Substitutions in a nanobody designed against DmpM

The target is DmpM, the stimulatory component of phenol 2-monooxygenase from Pseudomonas sp.

Target sequence: SSLVYIAFQDNDNARYVVEAIIQDNPHAVVQHHPAMIRIEAEKRLEIRRETVEENLGRAWDVQEMLVDVITIGGNVDEDDDRFVLEWKN

Starting nanobody, numbered sequentially along the chain: EVQLVESGGGLVQPGGSLRLSCAASGFSVNSYVMSWVRQAPGKGLEWIGRIVTPRFTQYNPSLQSLVTISRDNSKNTLYLQMNSLRAEDTATYYCARPTEEGFGKFYWGQGTTVTVSS

Modelled complex:
């Protein structure tokens, strides 16, 4: 499968990140479960610092979301401005 | 199929160090969250820590000065380095990976037993 995924503990801070992911990844599918929000996408999913900061209304570091991450599936490529999950064939 | 096989346990003297290994097959250790957990005889599971990305690792605060989690992609292996071992560190140590569904469900290894005794 070429699906990448990331799942967050369902809390207020994670929801702002999820909204940013939806804005920047129109191909992503969001699944709500008890206490968890799961996001899947074909091949690639990108989380952009700028979009998260706009949603939160404050400065935000990519590392902040990782405390709320339950599970990931995909190769991680990240820098100060973005966090990318993708599979390489 | 997903498999995890721990190794490197054994008898060690108090104050000693030990590195445990978790050989993975069926997936790349670099693409998933990986965790170490232990169970002392007659006790419940105790979380040791997890590695989420190459640069983000979280530890149980009570253990963080004593343990280090790392991965070696070329060997598809997760490691747990333990230092300054004490009798209370006697336990079976397990590595774990969350299932694709996530929350509360894990693939587990069989465990490797560490005994700290003089």
């Amino acid at each position: 499968s070429s699906l990448v995924y990331i799942a967050f503990q369902d809390n207020d801070n994670a929801r702002y990140v999820v909204e940013a992911i939806i804005q920047d990844n129109p191909h992503a599918v969001v699944q709500h479960h008890p206490a968890m929000i799961r996001i899947e996408a074909e091949k690639r999913l990108e989380i952009r610092r700028e979009t998260v900061e706009e949603n939160l209304g404050r400065a935000w570091d990519v590392q902040e979301m990782l405390v709320d991450v339950i599970t990931i599936g995909g190769n991680v490529d990240e820098d100060d401005d973005r966090f990318v999950l993708e599979w390489k064939n | 199929e997903v498999q995890l096989v721990e190794s490197g346990g054994g008898l060690v003297q108090p104050g000693g160090s030990l590195r445990l290994s978790c050989a993975a097959s069926g997936f790349s250790v670099n693409s998933y969250v990986m965790s170490w957990v232990r169970q002392a005889p007659g006790k419940g599971l105790e979380w040791i820590g997890r590695i989420v990305t190459p640069r983000f690792t979280q530890y149980n605060p009570s253990l963080q000065s004593l343990v280090t989690i790392s991965r070696d992609n070329s060997k598809n292996t997760l490691y747990l380095q333990m230092n300054s071992l004490r009798a209370e560190d006697t336990a079976t140590y397990y590595c774990a990976r969350p299932t694709e569904e996530g929350f509360g469900k894990f693939y587990w290894g069989q465990g490797t037993t560490v005994t700290v005794s003089s």

All structures and outcomes described here are computed predictions, and none has been measured in an experiment.

Variant 1. Val33Ile+Glu101Asp in the binder is predicted to make no appreciable difference relative to the starting design. In CDR1, Val33 rests against target Thr71, and the longer isoleucine also reaches target Ile72. In CDR3, residue 101 only grazes target Met36 and Arg38, whether it is glutamate or aspartate. The added contact brings no evident advantage, and the starting design remains the running best.

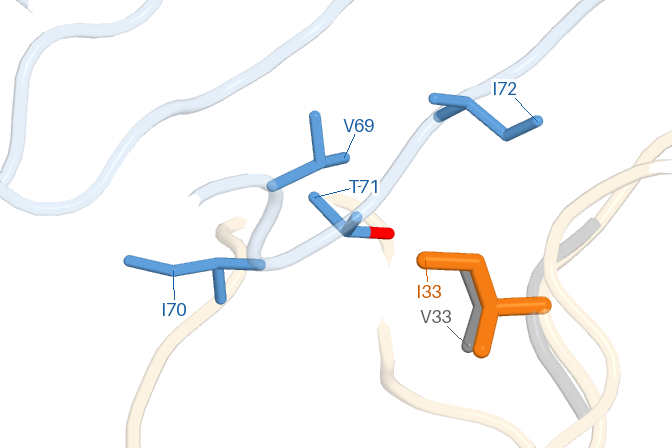
Close-up of Val33Ile, with the old side chain in gray, the new one in orange, and target Val69, Ile70, Thr71 and Ile72 in blue. Only one of the repeated predictions is pictured each time, with dashes for its possible hydrogen bonds; the discussion ignores those that don't recur across predictions.

Variant 2. Val33Ile alone is neither favored nor disfavored by the calculation. Ile33 again adds target Ile72 to its contact with target Thr71. Elsewhere, binder Val52 gains target Leu66, while binder Phe103 exchanges target Ile70 for target His33. The site appears to accept either β-branched hydrophobic side chain, and the substitution is not kept.

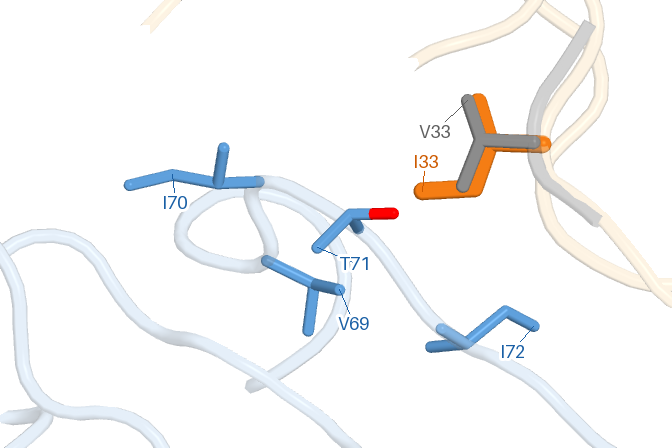
Val33Ile beside target Val69, Ile70, Thr71 and Ile72.

Variant 3. Ser31Ala is predicted to be helpful and gives a new running best. This CDR1 residue keeps its backbone-to-backbone hydrogen bond with target Gly74 and its packing against target Gly74 and Trp87, but gives up a hydrogen bond to target Asn75. Binder Phe103 also moves from target Ile70 to target His33. A methyl group may suit the space beside the tryptophan better than a hydroxyl, whose hydrogen bond may not repay the cost of shedding water.

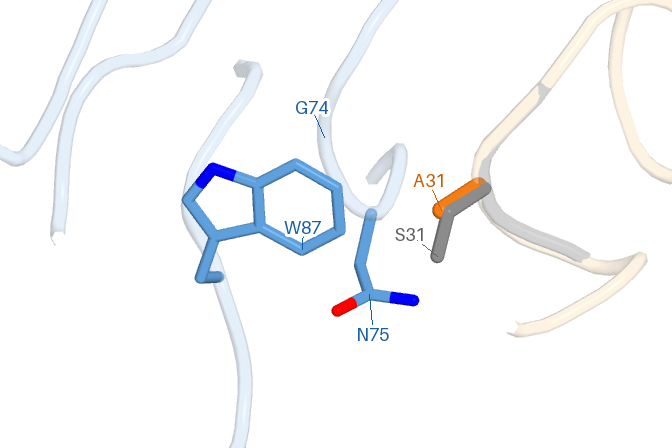
Ser31Ala with target Gly74, Asn75 and Trp87.

Variant 4. The calculation favors Tyr32His, which is carried forward with Ala31. Tyr32 in CDR1 lies against target Gly73 and Trp87, whereas histidine forms a hydrogen bond to the backbone of target Ile72. Binder Thr99 also gains a backbone hydrogen bond to target Thr71. The smaller, polar ring plausibly lets both CDR1 and CDR3 settle against this target strand.

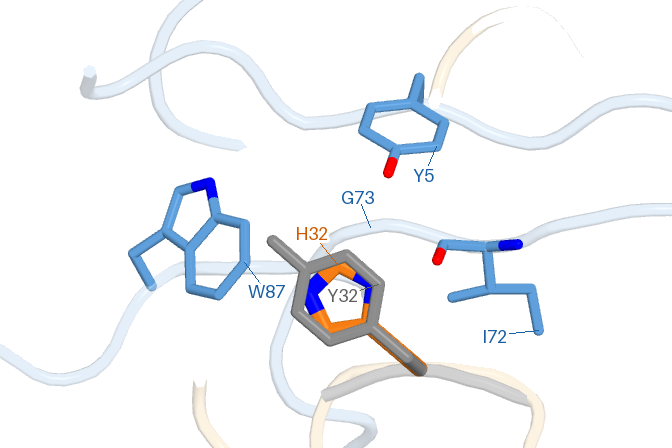
Tyr32His among target Tyr5, Ile72, Gly73 and Trp87.

Variant 5. Ala31Leu+His32Tyr is predicted to be very harmful and is discarded. The model cannot place the nanobody reliably, so there are no new contacts to compare. In the running best, Ala31 fits against target Gly74, Asn75 and Trp87, and His32 bonds to the target backbone. Leucine may be too large for that space, although its effect cannot be separated from the loss of the histidine.

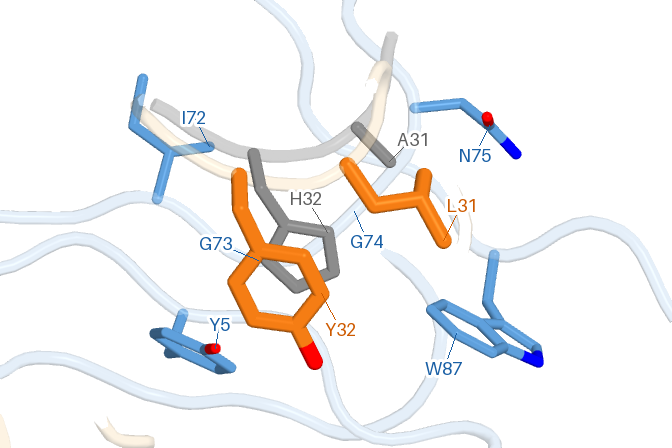
Ala31Leu+His32Tyr with target Tyr5, Ile72, Gly73, Gly74, Asn75 and Trp87.

Variant 6. Val52Ile is predicted to be harmless but no improvement, leaving the running best unchanged. This CDR2 residue touches target Val69 as valine and target Leu66 as isoleucine. Binder Arg50 loses its hydrogen bond to the backbone of target Leu66, and binder Thr53 loses contact with target Val76. The extra carbon seems to rearrange the local packing without improving it.

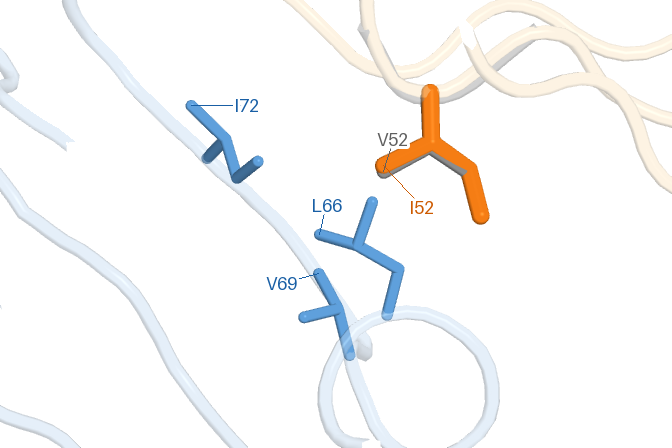
Val52Ile near target Leu66, Val69 and Ile72.

Variant 7. Thr99Pro is neutral in the calculation and is not retained. The backbone hydrogen bond from this CDR3 position to target Thr71 survives. Since proline has no amide hydrogen, the bond presumably uses the carbonyl oxygen, which either residue can supply. Binder Arg55 gains a salt bridge with target Glu78, while binder Phe103 parts from target His33.

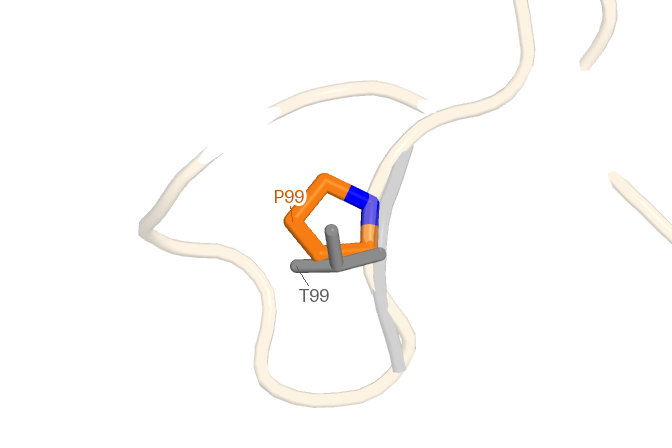
Close-up of Thr99Pro, with no target residue near enough to be drawn.

Variant 8. Ala31Leu+Pro54Val is strongly disfavored by the calculation and is dropped. No dependable arrangement of the complex emerges. Before the change, Ala31 sits against target Gly74, Asn75 and Trp87, while Pro54 in CDR2 only brushes target Val76. The leucine shared with variant 5 suggests crowding at position 31, but it is not tested alone, and removing the proline could also disturb the shape of CDR2.

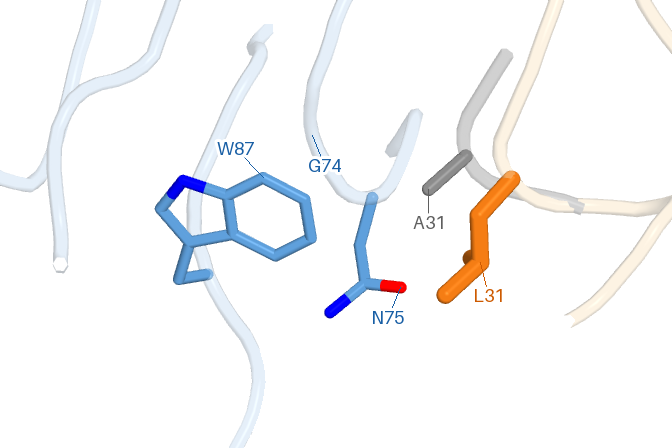
Ala31Leu beside target Gly74, Asn75 and Trp87.

Variant 9. Arg50Met+Glu100Met is predicted to be highly harmful, so the running best stands. Arg50 in CDR2 donates hydrogen bonds to the backbone of target Leu66 and Val69, near the end of a helix. Methionine cannot do this and makes only slight contact with target Val69. In CDR3, Met100 preserves the packing against target Tyr5 and the backbone hydrogen bond to target Arg38. The lost arginine is therefore the likelier cause, though neither substitution is isolated.

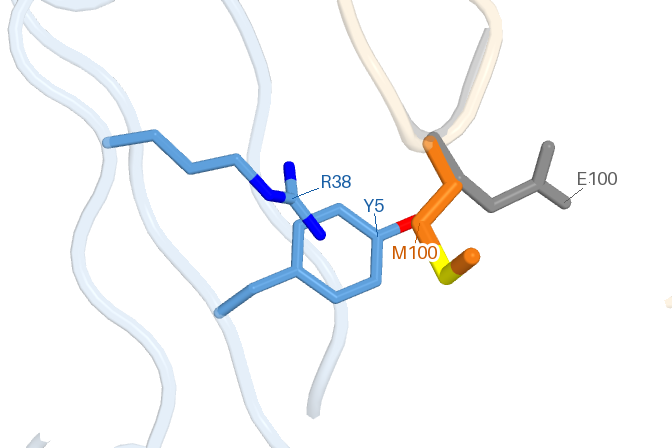
Glu100Met with target Tyr5 and Arg38.

Variant 10. The calculation disfavors Phe103Pro, and phenylalanine stays. Its ring, in CDR3, spans target His33 and Met36, whereas proline reaches only the methionine. Binder Glu100 gains a hydrogen bond to target Tyr5, but binder Asn30 and Ala31 lose their contacts with target Asn75. Because variant 7 loses the contact with target His33 at no net cost, the constraint that proline places on the loop may also contribute here.

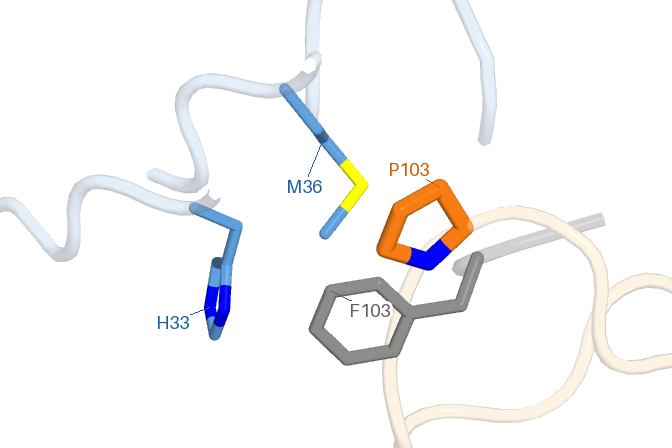
Phe103Pro next to target His33 and Met36.

Variant 11. Pro98Gln is predicted to be harmful and is not adopted. Either residue at this CDR3 position lies against target Thr71. With glutamine, however, neighboring Thr99 loses its backbone hydrogen bond to target Thr71, and binder Val33 and Val52 separate from target Ile72 and Val69, respectively. The rigid proline probably holds the loop in a shape that suits the strand, and new contacts from binder Phe103 to target Ala35 and Ile70 do not compensate.

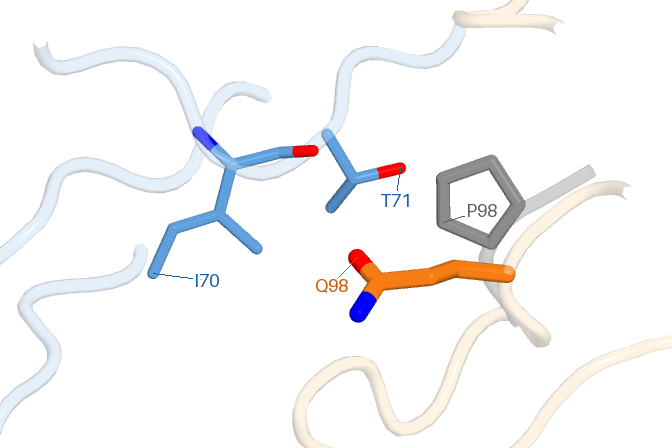
Pro98Gln alongside target Ile70 and Thr71.

Variant 12. Arg55Lys+Phe56Ile is heavily disfavored by the calculation and is set aside. The model finds no trustworthy placement for this variant. In the running best, Phe56 in CDR2 covers target Gln63, Leu66 and Val67 on a helix, while Arg55 has only marginal contact with target Gln63 and Glu78. Isoleucine may be a poor replacement for the broad aromatic face, but a contribution from the lysine cannot be excluded.

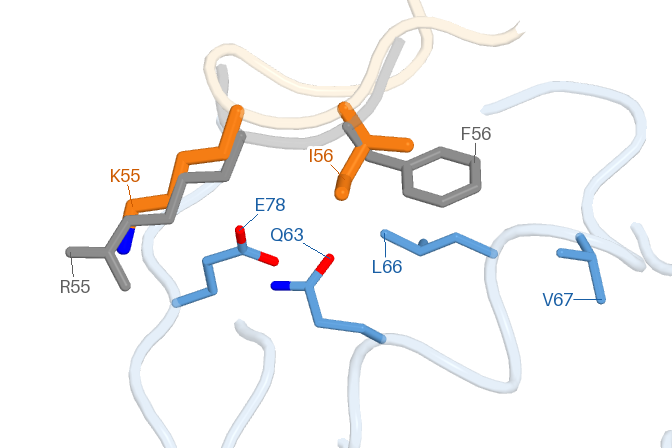
Arg55Lys+Phe56Ile with target Gln63, Leu66, Val67 and Glu78.

Variant 13. Glu101Asp is predicted to be helpful, and it joins Ala31 and His32 in the running best. The side chain becomes shorter and keeps its negative charge, but both forms merely skim target Met36 and Arg38. The contacts do not explain the gain. The same substitution shows no benefit in variant 1, so its effect may depend on the surrounding sequence.

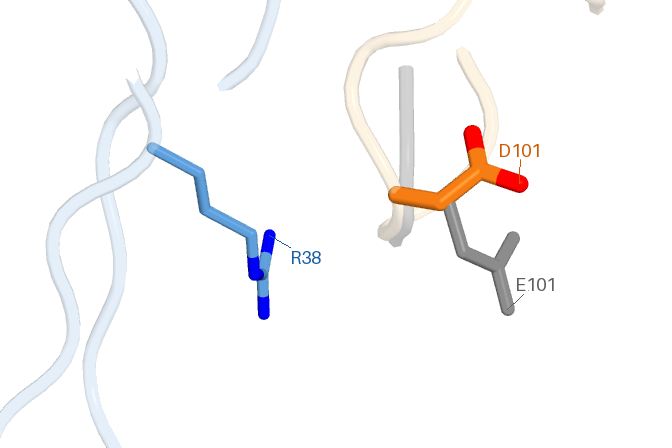
Glu101Asp near target Arg38.

Variant 14. Ala31Ser+His32Tyr, which restores the starting CDR1, is predicted to be very harmful and is not kept. Ser31 recovers its hydrogen bond to target Asn75, and Tyr32 returns to target Gly73 and Trp87 at the expense of the bond to the backbone of target Ile72. Binder Thr99 loses its bond to target Thr71, and binder Val33 and Val52 lose packing. This mirrors variants 3 and 4 and supports the inference that alanine and histidine seat the nanobody better on the strand.

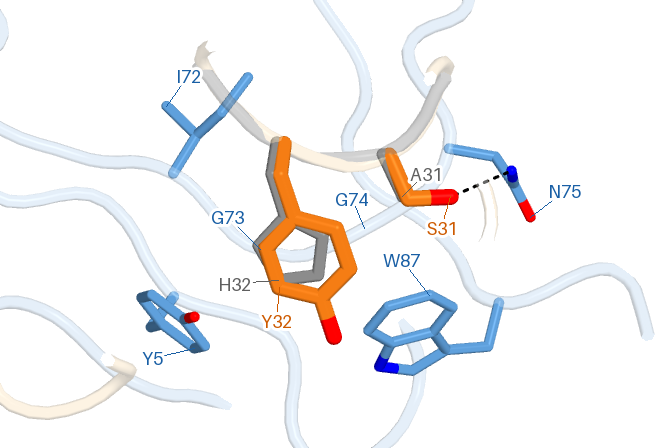
Ala31Ser+His32Tyr among target Tyr5, Ile72, Gly73, Gly74, Asn75 and Trp87.

Variant 15. The calculation strongly disfavors Gln58Phe, and the running best is unchanged. Gln58 in CDR2 scarcely reaches target Val67, while phenylalanine presses against target Leu66 and Val67. At the same time, binder Val52 loses target Leu66, binder Phe56 loses target Val67, and binder Thr53 loses its hydrogen bond to target Glu78. The new ring appears to compete for a hydrophobic patch that its neighbors already occupy.

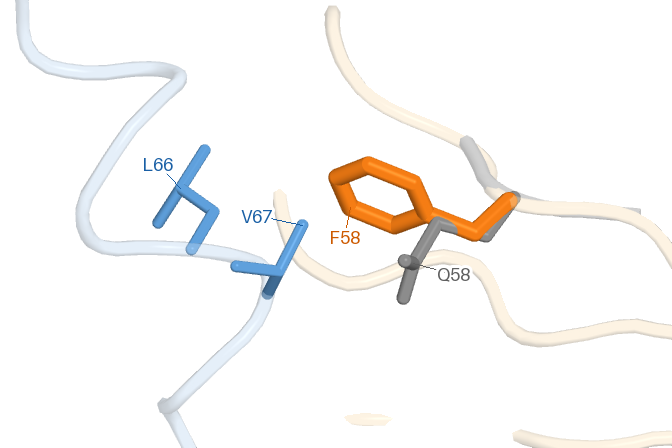
Gln58Phe beside target Leu66 and Val67.

Variant 16. His32Gln is predicted to be harmful, so histidine is retained. Glutamine forms a hydrogen bond with target Tyr5 instead of the backbone of target Ile72, and the bond from binder Thr99 to target Thr71 disappears, as it does with tyrosine. Polarity alone thus seems insufficient at position 32. The compact imidazole ring may aim its hydrogen bond at the strand in a way that neither alternative matches.

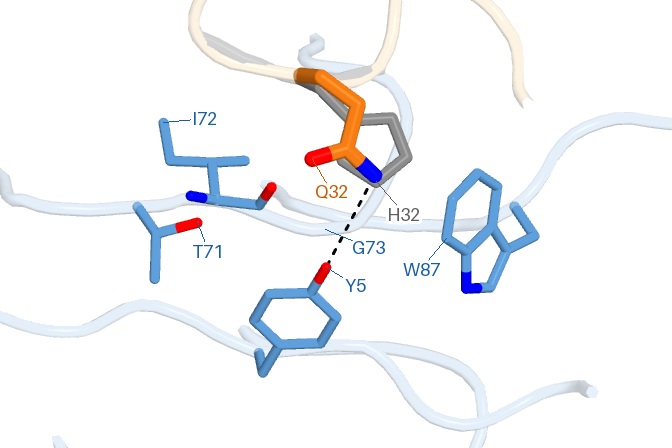
His32Gln with target Tyr5, Thr71, Ile72, Gly73 and Trp87.

Variant 17. Ala31Ser alone is slightly disfavored by the calculation and is not carried forward. Serine replaces packing against target Asn75 with a hydrogen bond, while binder Val33 and Val52 lose target Ile72 and Leu66, respectively. New polar contacts, from binder His32 to target Tyr5 and binder Arg55 to target Asp80, do not make up the difference. The small penalty suggests that the large one in variant 14 comes mostly from His32Tyr or from the combination.

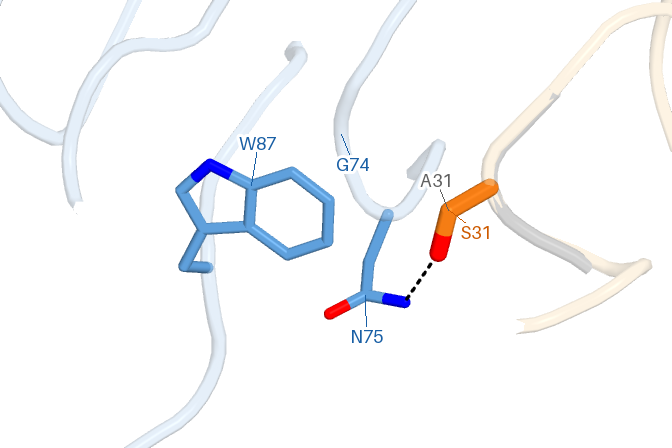
Ala31Ser next to target Gly74, Asn75 and Trp87.

Variant 18. Ser28Asp+Val33Ile is predicted to be slightly helpful, and both substitutions enter the running best. Ser28 in CDR1 hardly meets target Asn75, whereas aspartate forms a hydrogen bond with it. Ile33 keeps target Thr71 and Ile72 and adds target Val69. Binder Arg55 gains a backbone hydrogen bond to target Gln63 and a salt bridge with target Asp80. The neutral result of variant 2 hints that the aspartate matters, but the background differs, so neither substitution can be credited alone.

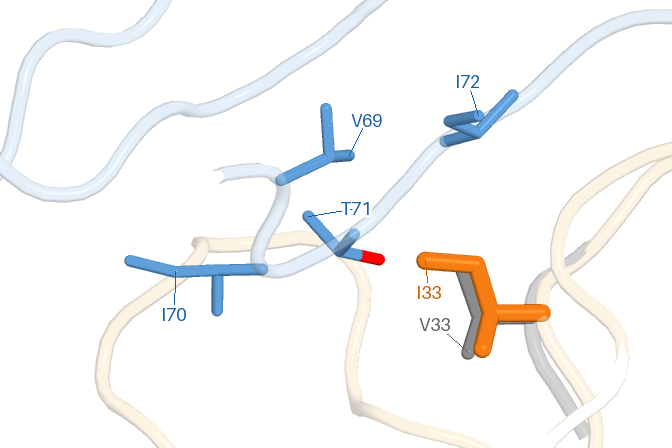
Val33Ile with target Val69, Ile70, Thr71 and Ile72.

Variant 19. Gly102Leu is strongly disfavored by the calculation and is discarded. Gly102 in CDR3 lies at the edge of contact with target Ala7, Met36, Ile70 and Thr71. Leucine packs against target Ala7, Met36, Arg38 and Thr71, but binder Ile33 loses target Val69 and Ile72, and binder Arg55 loses its bond to target Gln63. The added bulk may prop the nanobody away from the surface, or the loop may need a backbone conformation that favors glycine.

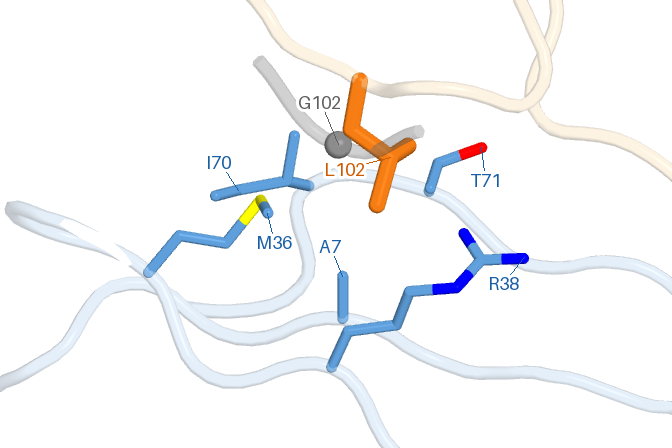
Gly102Leu among target Ala7, Met36, Arg38, Ile70 and Thr71.

The best design overall is variant 18, which carries Ser28Asp+Ser31Ala+Tyr32His+Val33Ile+Glu101Asp. The calculation strongly favors it over the starting design and models its interface with confidence.

Final sequence: EVQLVESGGGLVQPGGSLRLSCAASGFDVNAHIMSWVRQAPGKGLEWIGRIVTPRFTQYNPSLQSLVTISRDNSKNTLYLQMNSLRAEDTATYYCARPTEDGFGKFYWGQGTTVTVSS

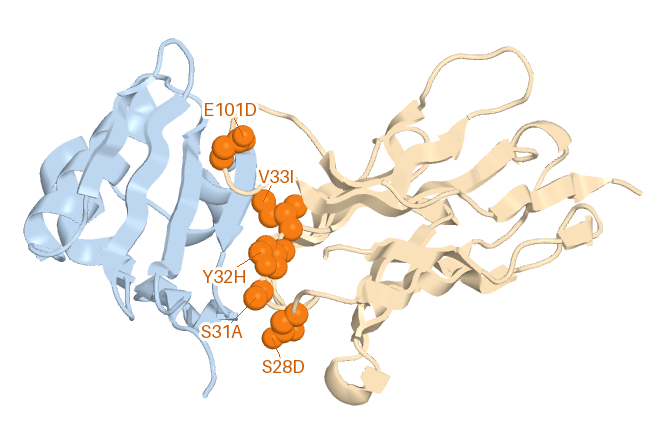
The whole final complex, with the target in pale blue, the binder in pale orange and the side chains that differ from the start as orange spheres.

Against DmpM, the predictions favor a binder that lies closely along target residues 69 to 75 and forms hydrogen bonds with their backbone. In CDR1, they favor a small alanine at position 31, beside target Gly74 and Trp87, and histidine at 32, bonded to the backbone of target Ile72. Position 33 accepts valine or isoleucine. Aspartate at 28 reaches target Asn75, with a slight benefit seen only together with Ile33.

In CDR2, the favored designs retain Arg50 as a hydrogen-bond donor to the target backbone and the aromatic Phe56 over target Gln63, Leu66 and Val67, although the evidence for each comes from paired substitutions. Valine or isoleucine serves at position 52. In the final model, binder Thr53 combines packing against target Leu66, Val76 and Phe83 with a hydrogen bond to target Glu78, and binder Arg55 pairs with target Asp80. In CDR3, the calculation prefers proline at 98 against target Thr71, aspartate at 101, glycine at 102 and phenylalanine at 103 against target His33 and Met36. Positions 99 and 100 bond through their backbones to target Thr71 and Arg38, and 99 tolerates proline.

The predictions argue against large hydrophobic side chains at binder positions 58 and 102, and probably 31, as well as tyrosine or glutamine at 32, glutamine at 98 and proline at 103. At 58 and 102, the new side chain makes contacts of its own while established ones are lost, so a substitution is best judged by its predicted effect on the whole interface.